Minibinder variants against a Paenibacillus HTH MarR-type domain-containing protein

Target sequence, possibly one domain of the full protein: MKEYIRGLNLIDLVSEKHKVLREKVSTDSGDPLNHTETHILAKLELHGRLSISDISRRISISRQGAQKVVNALLERGYVETVQVEGNSRDKYIALTAEGLDVCRRMLEVKQRIEQEISAKIGAEKVKLLKQLLAEDWL

Starting binder, 63 residues: DDEIEEVREEFEEELARTQEKLSSIVAEYADSGGDDAEAEFEFEFYLYHFNLYLSLLIRVLSQ

A model of the two together, with the target as the first chain:
């Protein structure tokens, strides 16, 4: 199996590695967040607060779908509704302290996995790989 | 021949596992009434990998 995977083109190699890493993160974290929830929380961390319409647009999902996921996040206490001065008509969504904490715990899992990879293939190779992945390819 | 058989079995096991995952996603999507962005993402993700492993299995079988 490894021999056939090693011979893949760049696109399929990246996709296969993404799958392996997703499975490792899932195993090590116990899956506190799914992919859509992770994406929403990341946008809230970056932008501070967003309306349902903002979330729908930025995540490329329906407004109804965005509302449904946000309702689940509200129930779990990861986000809260906030009122913004000068815009009392719109309800905005922001991270709670617990929401920020789950984001930090997920980052810590990913950092530990990166350390494991560095121990196996070498820290300089990981540093180079990250530099190459961060470049604009297209 | 024994090495090729072992590789064939490894890919067949991976395909079966991925097919089970795809089946469970379809069931979840049906239960949600068809508006489940997470299930849609997961379906496209596992379908991609199913097709990848199938193409590799076909390559092994053509040995």
């Amino acid at each position: 199996m490894k021999e056939y995977i090693r011979g893949l083109n760049l696109i399929d190699l990246v996709s296969e590695k993404h799958k392996v890493l997703r499975e490792k993160v899932s195993t090590d974290s116990g899956d506190p967040l799914n992919h859509t929830e992770t994406h929403i929380l990341a946008k809230l961390e970056l932008h501070g607060r967003l309306s349902i319409s903002d979330i729908s647009r930025r995540i490329s999902i329906s407004r109804q779908g965005a509302q449904k996921v946000v309702n689940a996040l509200l129930e779990r206490g990861y986000v809260e509704t906030v009122q913004v001065e000068g815009n009392s008509r719109d309800k905005y969504i922001a991270l709670t302290a617990e929401g920020l904490d789950v984001c930090r715990r997920m980052l810590e899992v990913k950092q530990r996995i990166e350390q494991e990879i560095s121990a196996k293939i070498g820290a300089e190779k990981v540093k180079l790989l990250k530099q190459l992945l961060a470049e604009d390819w297209l | 021949d024994d090495e090729i058989e072992e590789v064939r079995e490894e890919f067949e096991e991976e395909l079966a596992r991925t097919q089970e995952k795809l089946s469970s996603i379809v069931a979840e999507y049906a239960d949600s009434g068809g508006d489940d962005a997470e299930a849609e993402f997961e379906f496209e993700f596992y379908l991609y990998h199913f097709n990848l492993y199938l193409s590799l299995l076909i390559r092994v079988l053509s040995q």

The site ran from the target's N-terminus along the helix bearing Asp12 to Glu23, and extended to His35, Thr36 and Ile61. The binder's first helix lay against target Met1 and Tyr4 and made salt bridges with Lys19 and Glu23. Its second helix spanned the site, from binder Ala37 on target Ile61 to binder Val60 on target Tyr4. All structures and binding effects described here were predicted by a model, and none is an experimental finding.

Each variant was made from, and compared with, the best binder up to that point, called the parent.

1. Val7→Ala, Phe11→Leu, Ala30→Glu and Phe41→Tyr were together predicted to be advantageous. Ala7 still rested on target Tyr4, while Leu11 kept target Met1 but no longer reached Tyr4. Tyr41 lay against target His35 as the phenylalanine had, and position 30 stayed outside the interface. Binder Phe45 also lost its contact with target His18, so the contacts did not explain the gain. All four edits were carried forward.

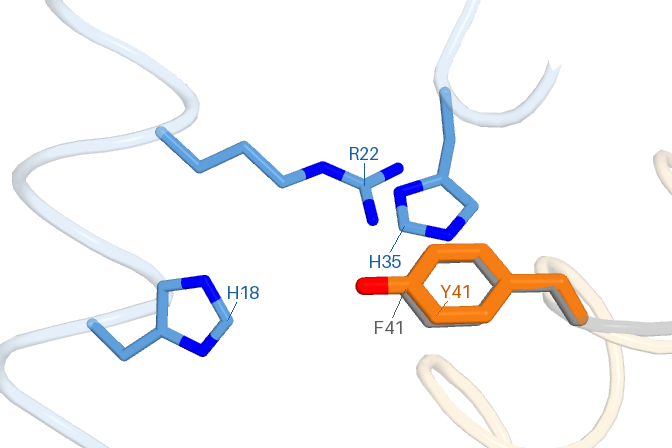
Phe41→Tyr near target His18, Arg22 and His35, with the old side chain in gray, the new one in orange and target residues in blue. These views use one predicted model apiece and draw its polar contacts as dashes; the discussion ignores those that don't recur across predictions.

2. With Glu14→Asp, Asp35→Ser, Tyr41→Gln and Glu42→Asp, computed binding went down. In the parent, Glu14 and Glu42 formed salt bridges with target Lys19 and Arg22 respectively, Tyr41 met target His35, and loop residue Asp35 only grazed the target. Aspartate keeps glutamate's charge but is one carbon shorter, so both bridges may have been harder to make. The variant could not be placed reliably, which left that idea unchecked.

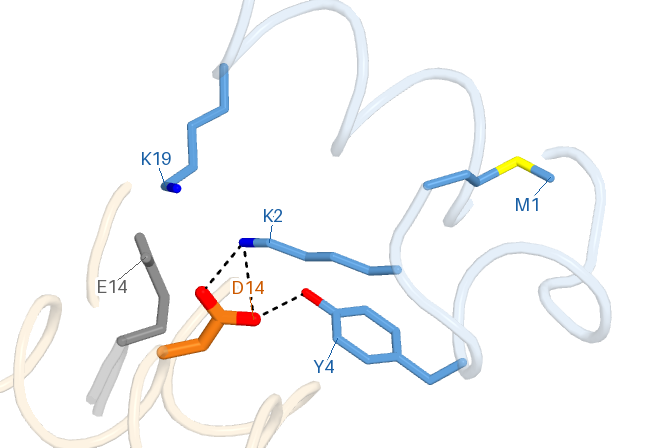
Glu14→Asp beside target Met1, Lys2, Tyr4 and Lys19.

3. Leu11→Trp, Tyr48→Ala, Leu52→Tyr and Leu56→Phe made the modelled interaction much weaker, and no dependable pose emerged. Tyr48 had hydrogen-bonded to target Asp12 and Ser15. Leu11 had touched target Met1, Leu52 had sat on target Leu8 and Asp12, and Leu56 had made only marginal contact. Three aromatic rings in place of leucines may have crowded this end of the interface, although no edit was isolated.

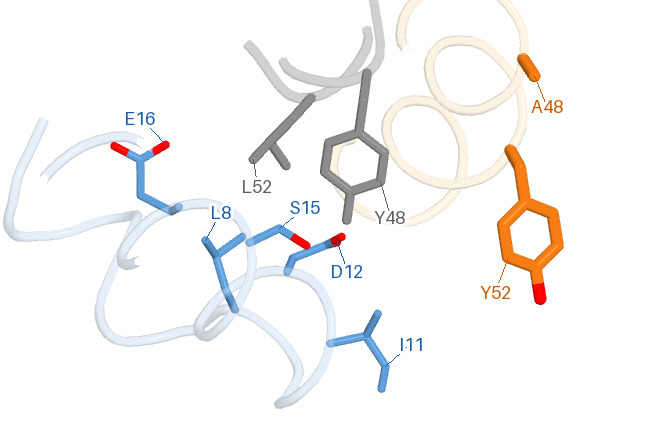
Leu52→Tyr and Tyr48→Ala laid onto the parent's pose, with target Leu8, Asp12, Ser15 and Glu16.

4. The combination of Glu10→Phe, Phase 45's Phe45→Asp and Arg59→Met was predicted to be severely damaging. The parent's Phe45 lay across target Lys19 and Arg22, whose long carbon chains offer a surface for a ring. Aspartate would complement their charge but cover little of that surface. Phe10 also lacked the carboxylate that had bonded to the backbone of target Met1, whereas Arg59 had been peripheral. Either of the first two losses could have mattered, but the bound arrangement was uncertain.

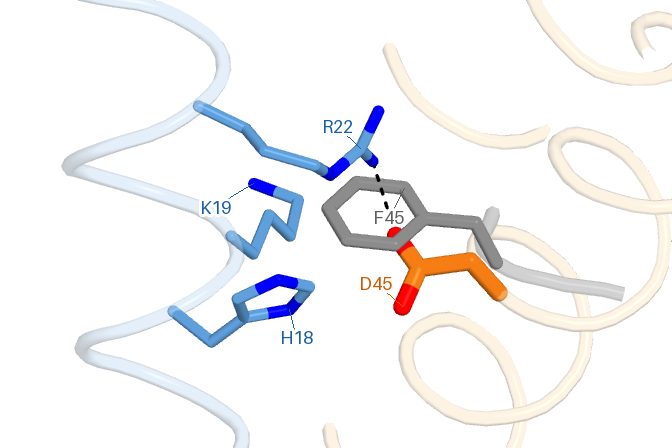
Phe45→Asp with target His18, Lys19 and Arg22.

5. After Leu11→Met, Glu14→Lys and Phe45→Leu, computed binding went down sharply, with no trustworthy placement of the binder. Lys14 put a positive charge where glutamate had paired with target Lys19, making repulsion a plausible cause. Leu45 was still hydrophobic but lacked the flat face that had covered target Lys19 and Arg22. Met11 was a milder change at the contact with target Met1.

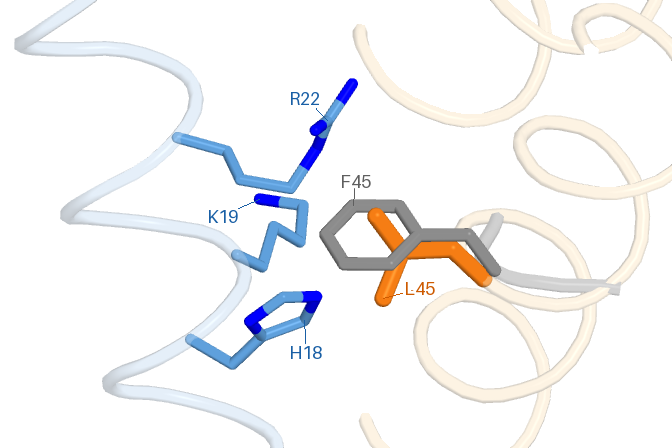
Phe45→Leu with target His18, Lys19 and Arg22.

6. With Glu9→Arg, Thr18→Ala and Ala37→Pro, the modelled interaction got stronger. Positions 9 and 18 made no lasting target contact before or after. Ala37 had touched only target Ile61, whereas Pro37 also reached Thr36, Gly65 and Val69. Proline often suits the start of a helix, and its compact ring probably filled this patch better. Elsewhere, binder Glu14 gained a salt bridge with target Lys2, the binder Gly34 backbone bonded to target Lys68, and binder Asp35 met target Gln64. This variant became the parent.

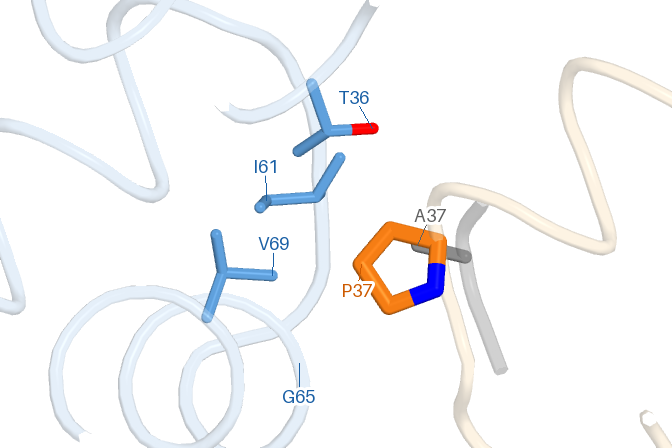
Ala37→Pro among target Thr36, Ile61, Gly65 and Val69.

7. Tyr48→Arg alone was predicted to be tolerated, leaving computed binding about level. The tyrosine's hydrogen bonds to target Asp12 and Ser15 disappeared, and arginine merely brushed Ser15. Binder His49 gained a hydrogen bond to that serine, and binder Glu10 gained contact with target Glu3. The tyrosine's bonds therefore seemed dispensable or easily compensated. The edit was not kept.

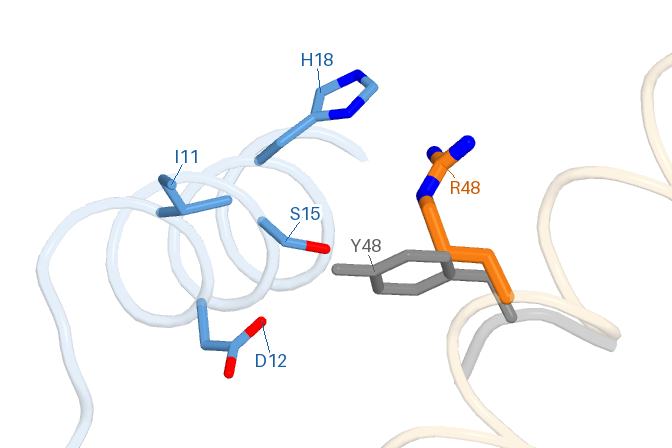
Tyr48→Arg near target Ile11, Asp12, Ser15 and His18.

8. For Ser24→Ala, Asp31→Glu and Tyr48→Pro, computed binding went up. None of the new residues held a steady target contact. The Tyr48 hydrogen bonds were lost, along with the contacts of binder Gly34 and Asp35 with target Lys68 and Gln64, and the bond from binder His49 to the target Ser15 backbone. However, binder Glu3, Ala7 and Glu10 all came against target Glu3. Proline can bend a helix and may have reseated the binder, but its effect was not separated from the others. All three edits were retained.

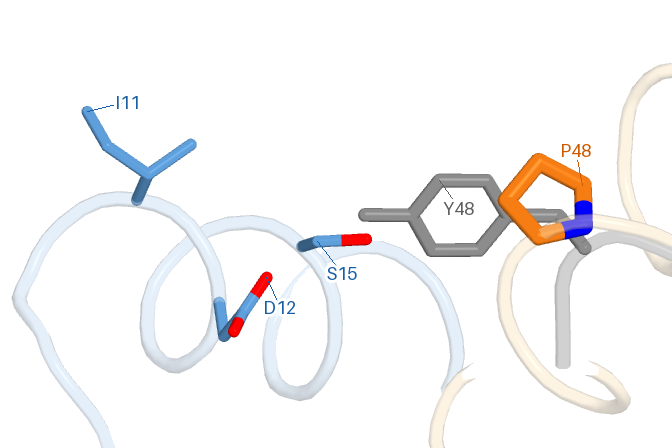
Tyr48→Pro near target Ile11, Asp12 and Ser15.

9. Glu3→Phe, Glu10→Tyr and Tyr46→Gln weakened the modelled interaction. Glu10 had lain along target Lys2 to Tyr4 and hydrogen-bonded to the backbone there, while Tyr10 touched only target Met1. Gln46 lost the tyrosine's hydrogen bond to target Glu23 and most of its contact with Lys19, and binder Glu14 lost its bridge to target Lys2. New contacts, including Phe3 on target Tyr4 and a salt bridge from binder Lys21 to target Glu23, apparently did not compensate.

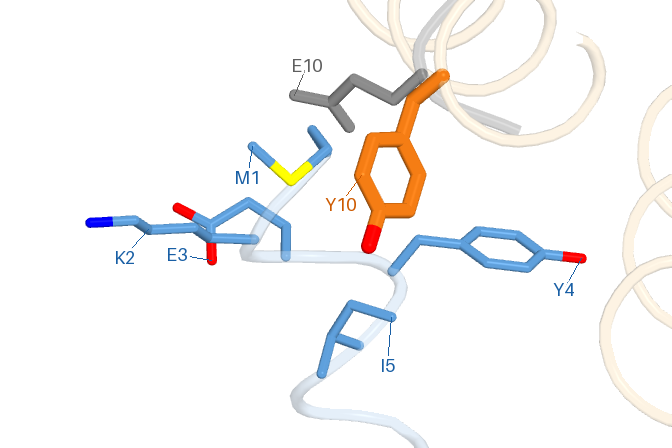
Glu10→Tyr beside target Met1 to Ile5.

10. On its own, Tyr53→Arg was predicted to be damaging. The tyrosine had rested on target Tyr4 and Glu16 and hydrogen-bonded to both Glu16 and Lys19. Arginine formed a salt bridge with Glu16 but brought its positive charge close to Lys19, and the binder's first helix lost contacts with target Glu3. A neutral ring whose hydroxyl can both donate and accept hydrogen bonds seemed better suited to these neighbouring opposite charges.

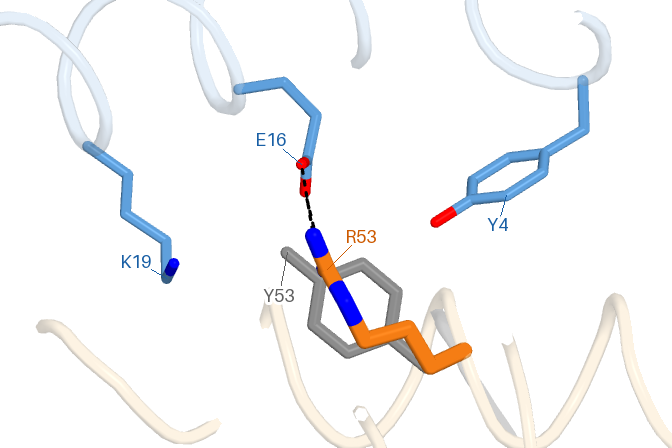
Tyr53→Arg with target Tyr4, Glu16 and Lys19.

11. Glu3→Asn, Glu6→Asn, Glu38→Asn and Phe45→Asp sent computed binding far down and left the pose unresolved. Glu38 had hydrogen-bonded to the backbone of target His35 and Thr36 and to the Thr36 side chain. Such a helix start generally welcomes a carboxylate, and the shorter, neutral asparagine was probably a poor substitute. The Phe45 ring was also removed from target His18, Lys19 and Arg22, confounding that reading. Binder positions 3 and 6 had lain by target Glu3.

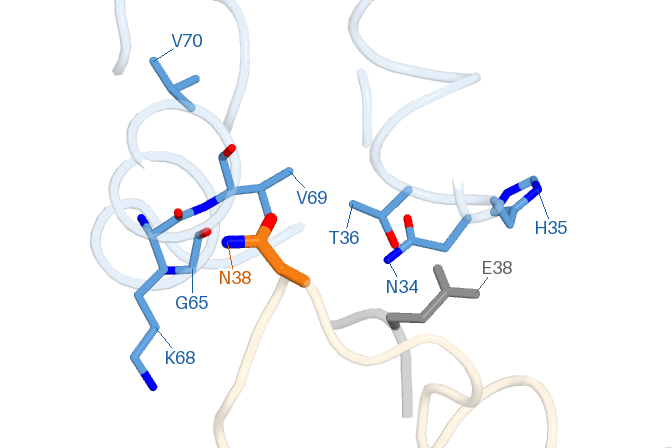
Glu38→Asn laid onto the parent's pose, with target residues including Asn34, His35 and Thr36.

12. With Glu10→Gln, Glu38→Leu, Phe45→Thr and Tyr53→Glu, the modelled interaction got far weaker. No credible complex was available to inspect. Leucine's side chain could not reproduce the Glu38 hydrogen bonds to target His35 and Thr36, and Gln10 removed the charge facing the target's N-terminal backbone. Both rings contacting target Lys19 at positions 45 and 53 were gone, and Glu53 may have repelled target Glu16.

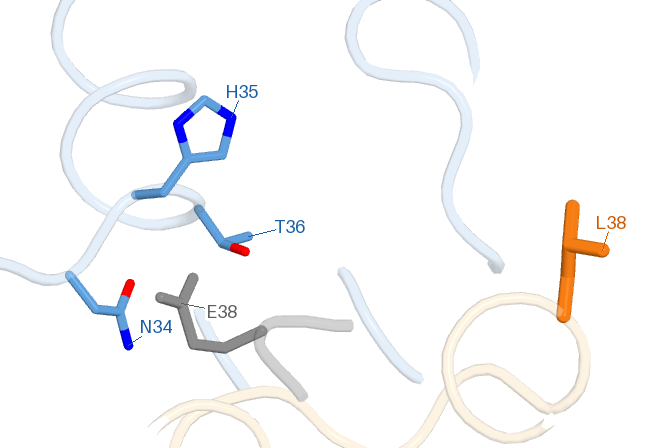
Glu38→Leu laid onto the parent's pose, with target Asn34, His35 and Thr36.

13. Tyr41→Gln, Glu42→Gln and Tyr46→Phe were predicted to be highly damaging as a set. They removed, in turn, the ring against target His35, the charge paired with target Arg22 and the hydroxyl bonded to target Glu23. The last two edits largely preserved shape, so polar chemistry may have mattered here. Without a reliable pose, however, loss of the Tyr41 ring was an equally possible explanation.

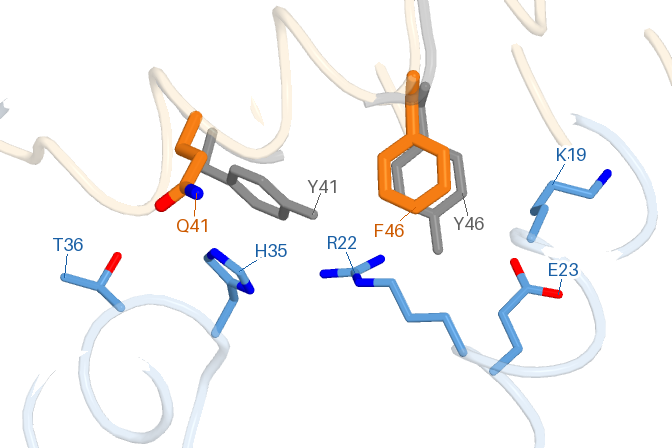
Tyr41→Gln and Tyr46→Phe laid onto the parent's pose, with target Lys19, Arg22, Glu23 and His35.

14. The single edit Ile25→Thr was predicted to be advantageous. Neither side chain at this position in the first helix made steady contact with the target, so the contacts offered no explanation for favoring the smaller, more polar residue. Thr25 was carried forward.

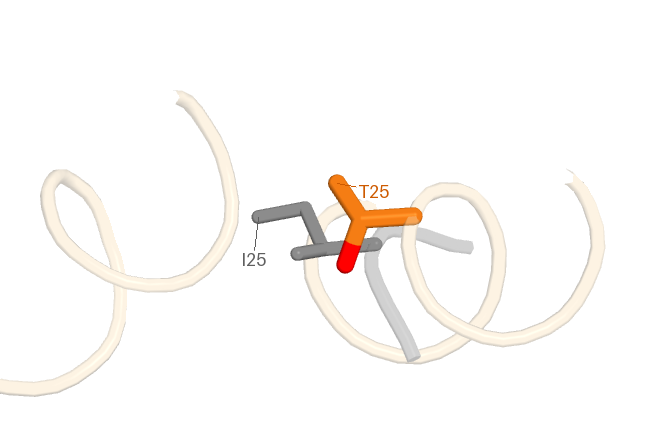
Ile25→Thr, with no target residue close enough to draw.

15. When Glu10→Ser, Glu14→Thr, Tyr41→Val and Phe45→His were combined, computed binding went down steeply and the binder's position became uncertain. In this parent, Tyr41 nestled among target His35, Thr36, His39 and Ile61 and hydrogen-bonded to His39, a reach that valine could hardly match. The variant also gave up the Glu10 carboxylate at the target backbone and the Glu14 charge bridging target Lys2 and Lys19, and made the ring at 45 more polar. Several losses probably added up.

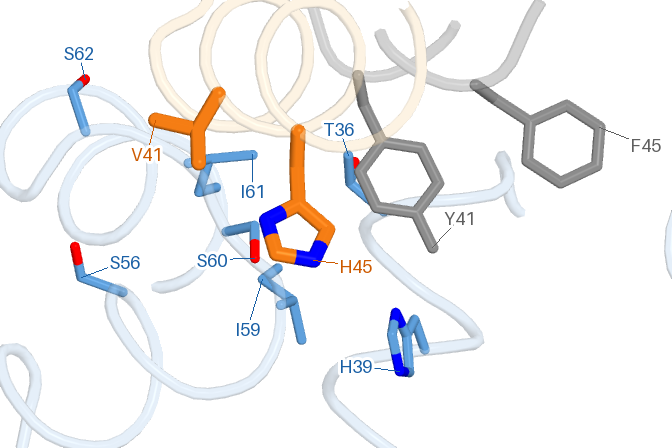
Tyr41→Val and Phe45→His laid onto the parent's pose, with target residues including Thr36, His39, Ile59 and Ile61.

16. Glu10→His, Glu42→Ala and Leu52→Ile greatly weakened the modelled interaction, giving no convincing pose. Glu42 had formed a salt bridge with target Arg22 and a hydrogen bond with target His35, neither possible for alanine's methyl group. Histidine was probably a poor replacement for Glu10 at the backbone of target Glu3 and Tyr4. Isoleucine, less comfortable in helices than leucine, may also have disturbed the contact with target Asp12 and Glu16.

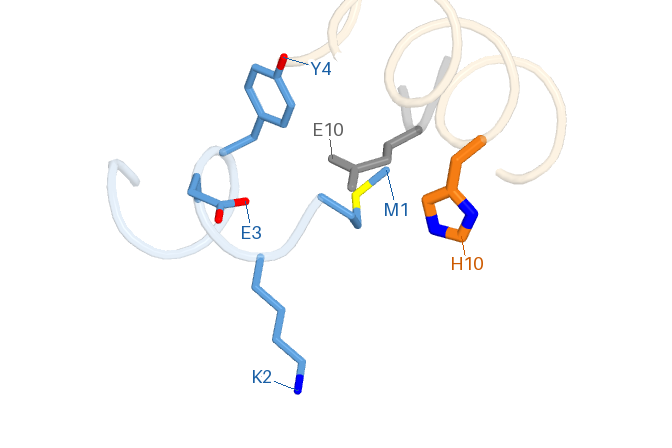
Glu10→His beside target Met1, Lys2, Glu3 and Tyr4.

The best design overall was variant 14, whose modelled interaction was far stronger than that of the starting binder and whose interface was confidently predicted. It accumulated the edits of variants 1, 6, 8 and 14.

Final binder: DDEIEEARRELEEELARAQEKLSATVAEYEESGGDDPEAEYEFEFYLPHFNLYLSLLIRVLSQ

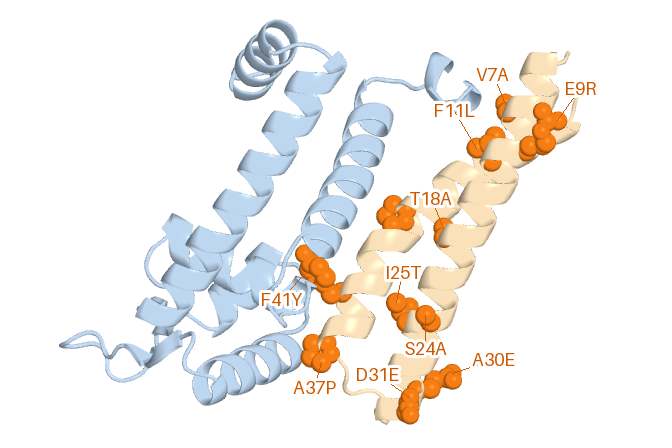
The final complex, with the target in pale blue, the binder in pale orange and side chains that differ from the start as orange spheres.

The predictions favored a binder that combined long acidic side chains with aromatic rings. Glu10 and Glu38 bonded to the target backbone at Glu3 and Tyr4 and at His35 and Thr36 respectively, Glu14 paired with target Lys2 and Lys19, and Glu42 paired with target Arg22. On the second helix, the favored rings were Tyr41 by target His35 and His39, Phe45 over target His18, Lys19 and Arg22, Tyr46 by target Glu23, and Tyr53 between target Glu16 and Lys19. A compact Pro37 against target Gly65 and Val69, and Leu52 against target Asp12 and Glu16, flanked the central rings. Of these positions only 53 was tested alone, so the other preferences were inferred from grouped edits.

Position 48 needed no target contact, and threonine was favored over isoleucine at position 25, away from the interface. The predictions went against arginine at 53, and against combinations that shortened, neutralized or reversed the interface glutamates, replaced Phe45 or Tyr41, or put bulky aromatics at 11, 52 and 56.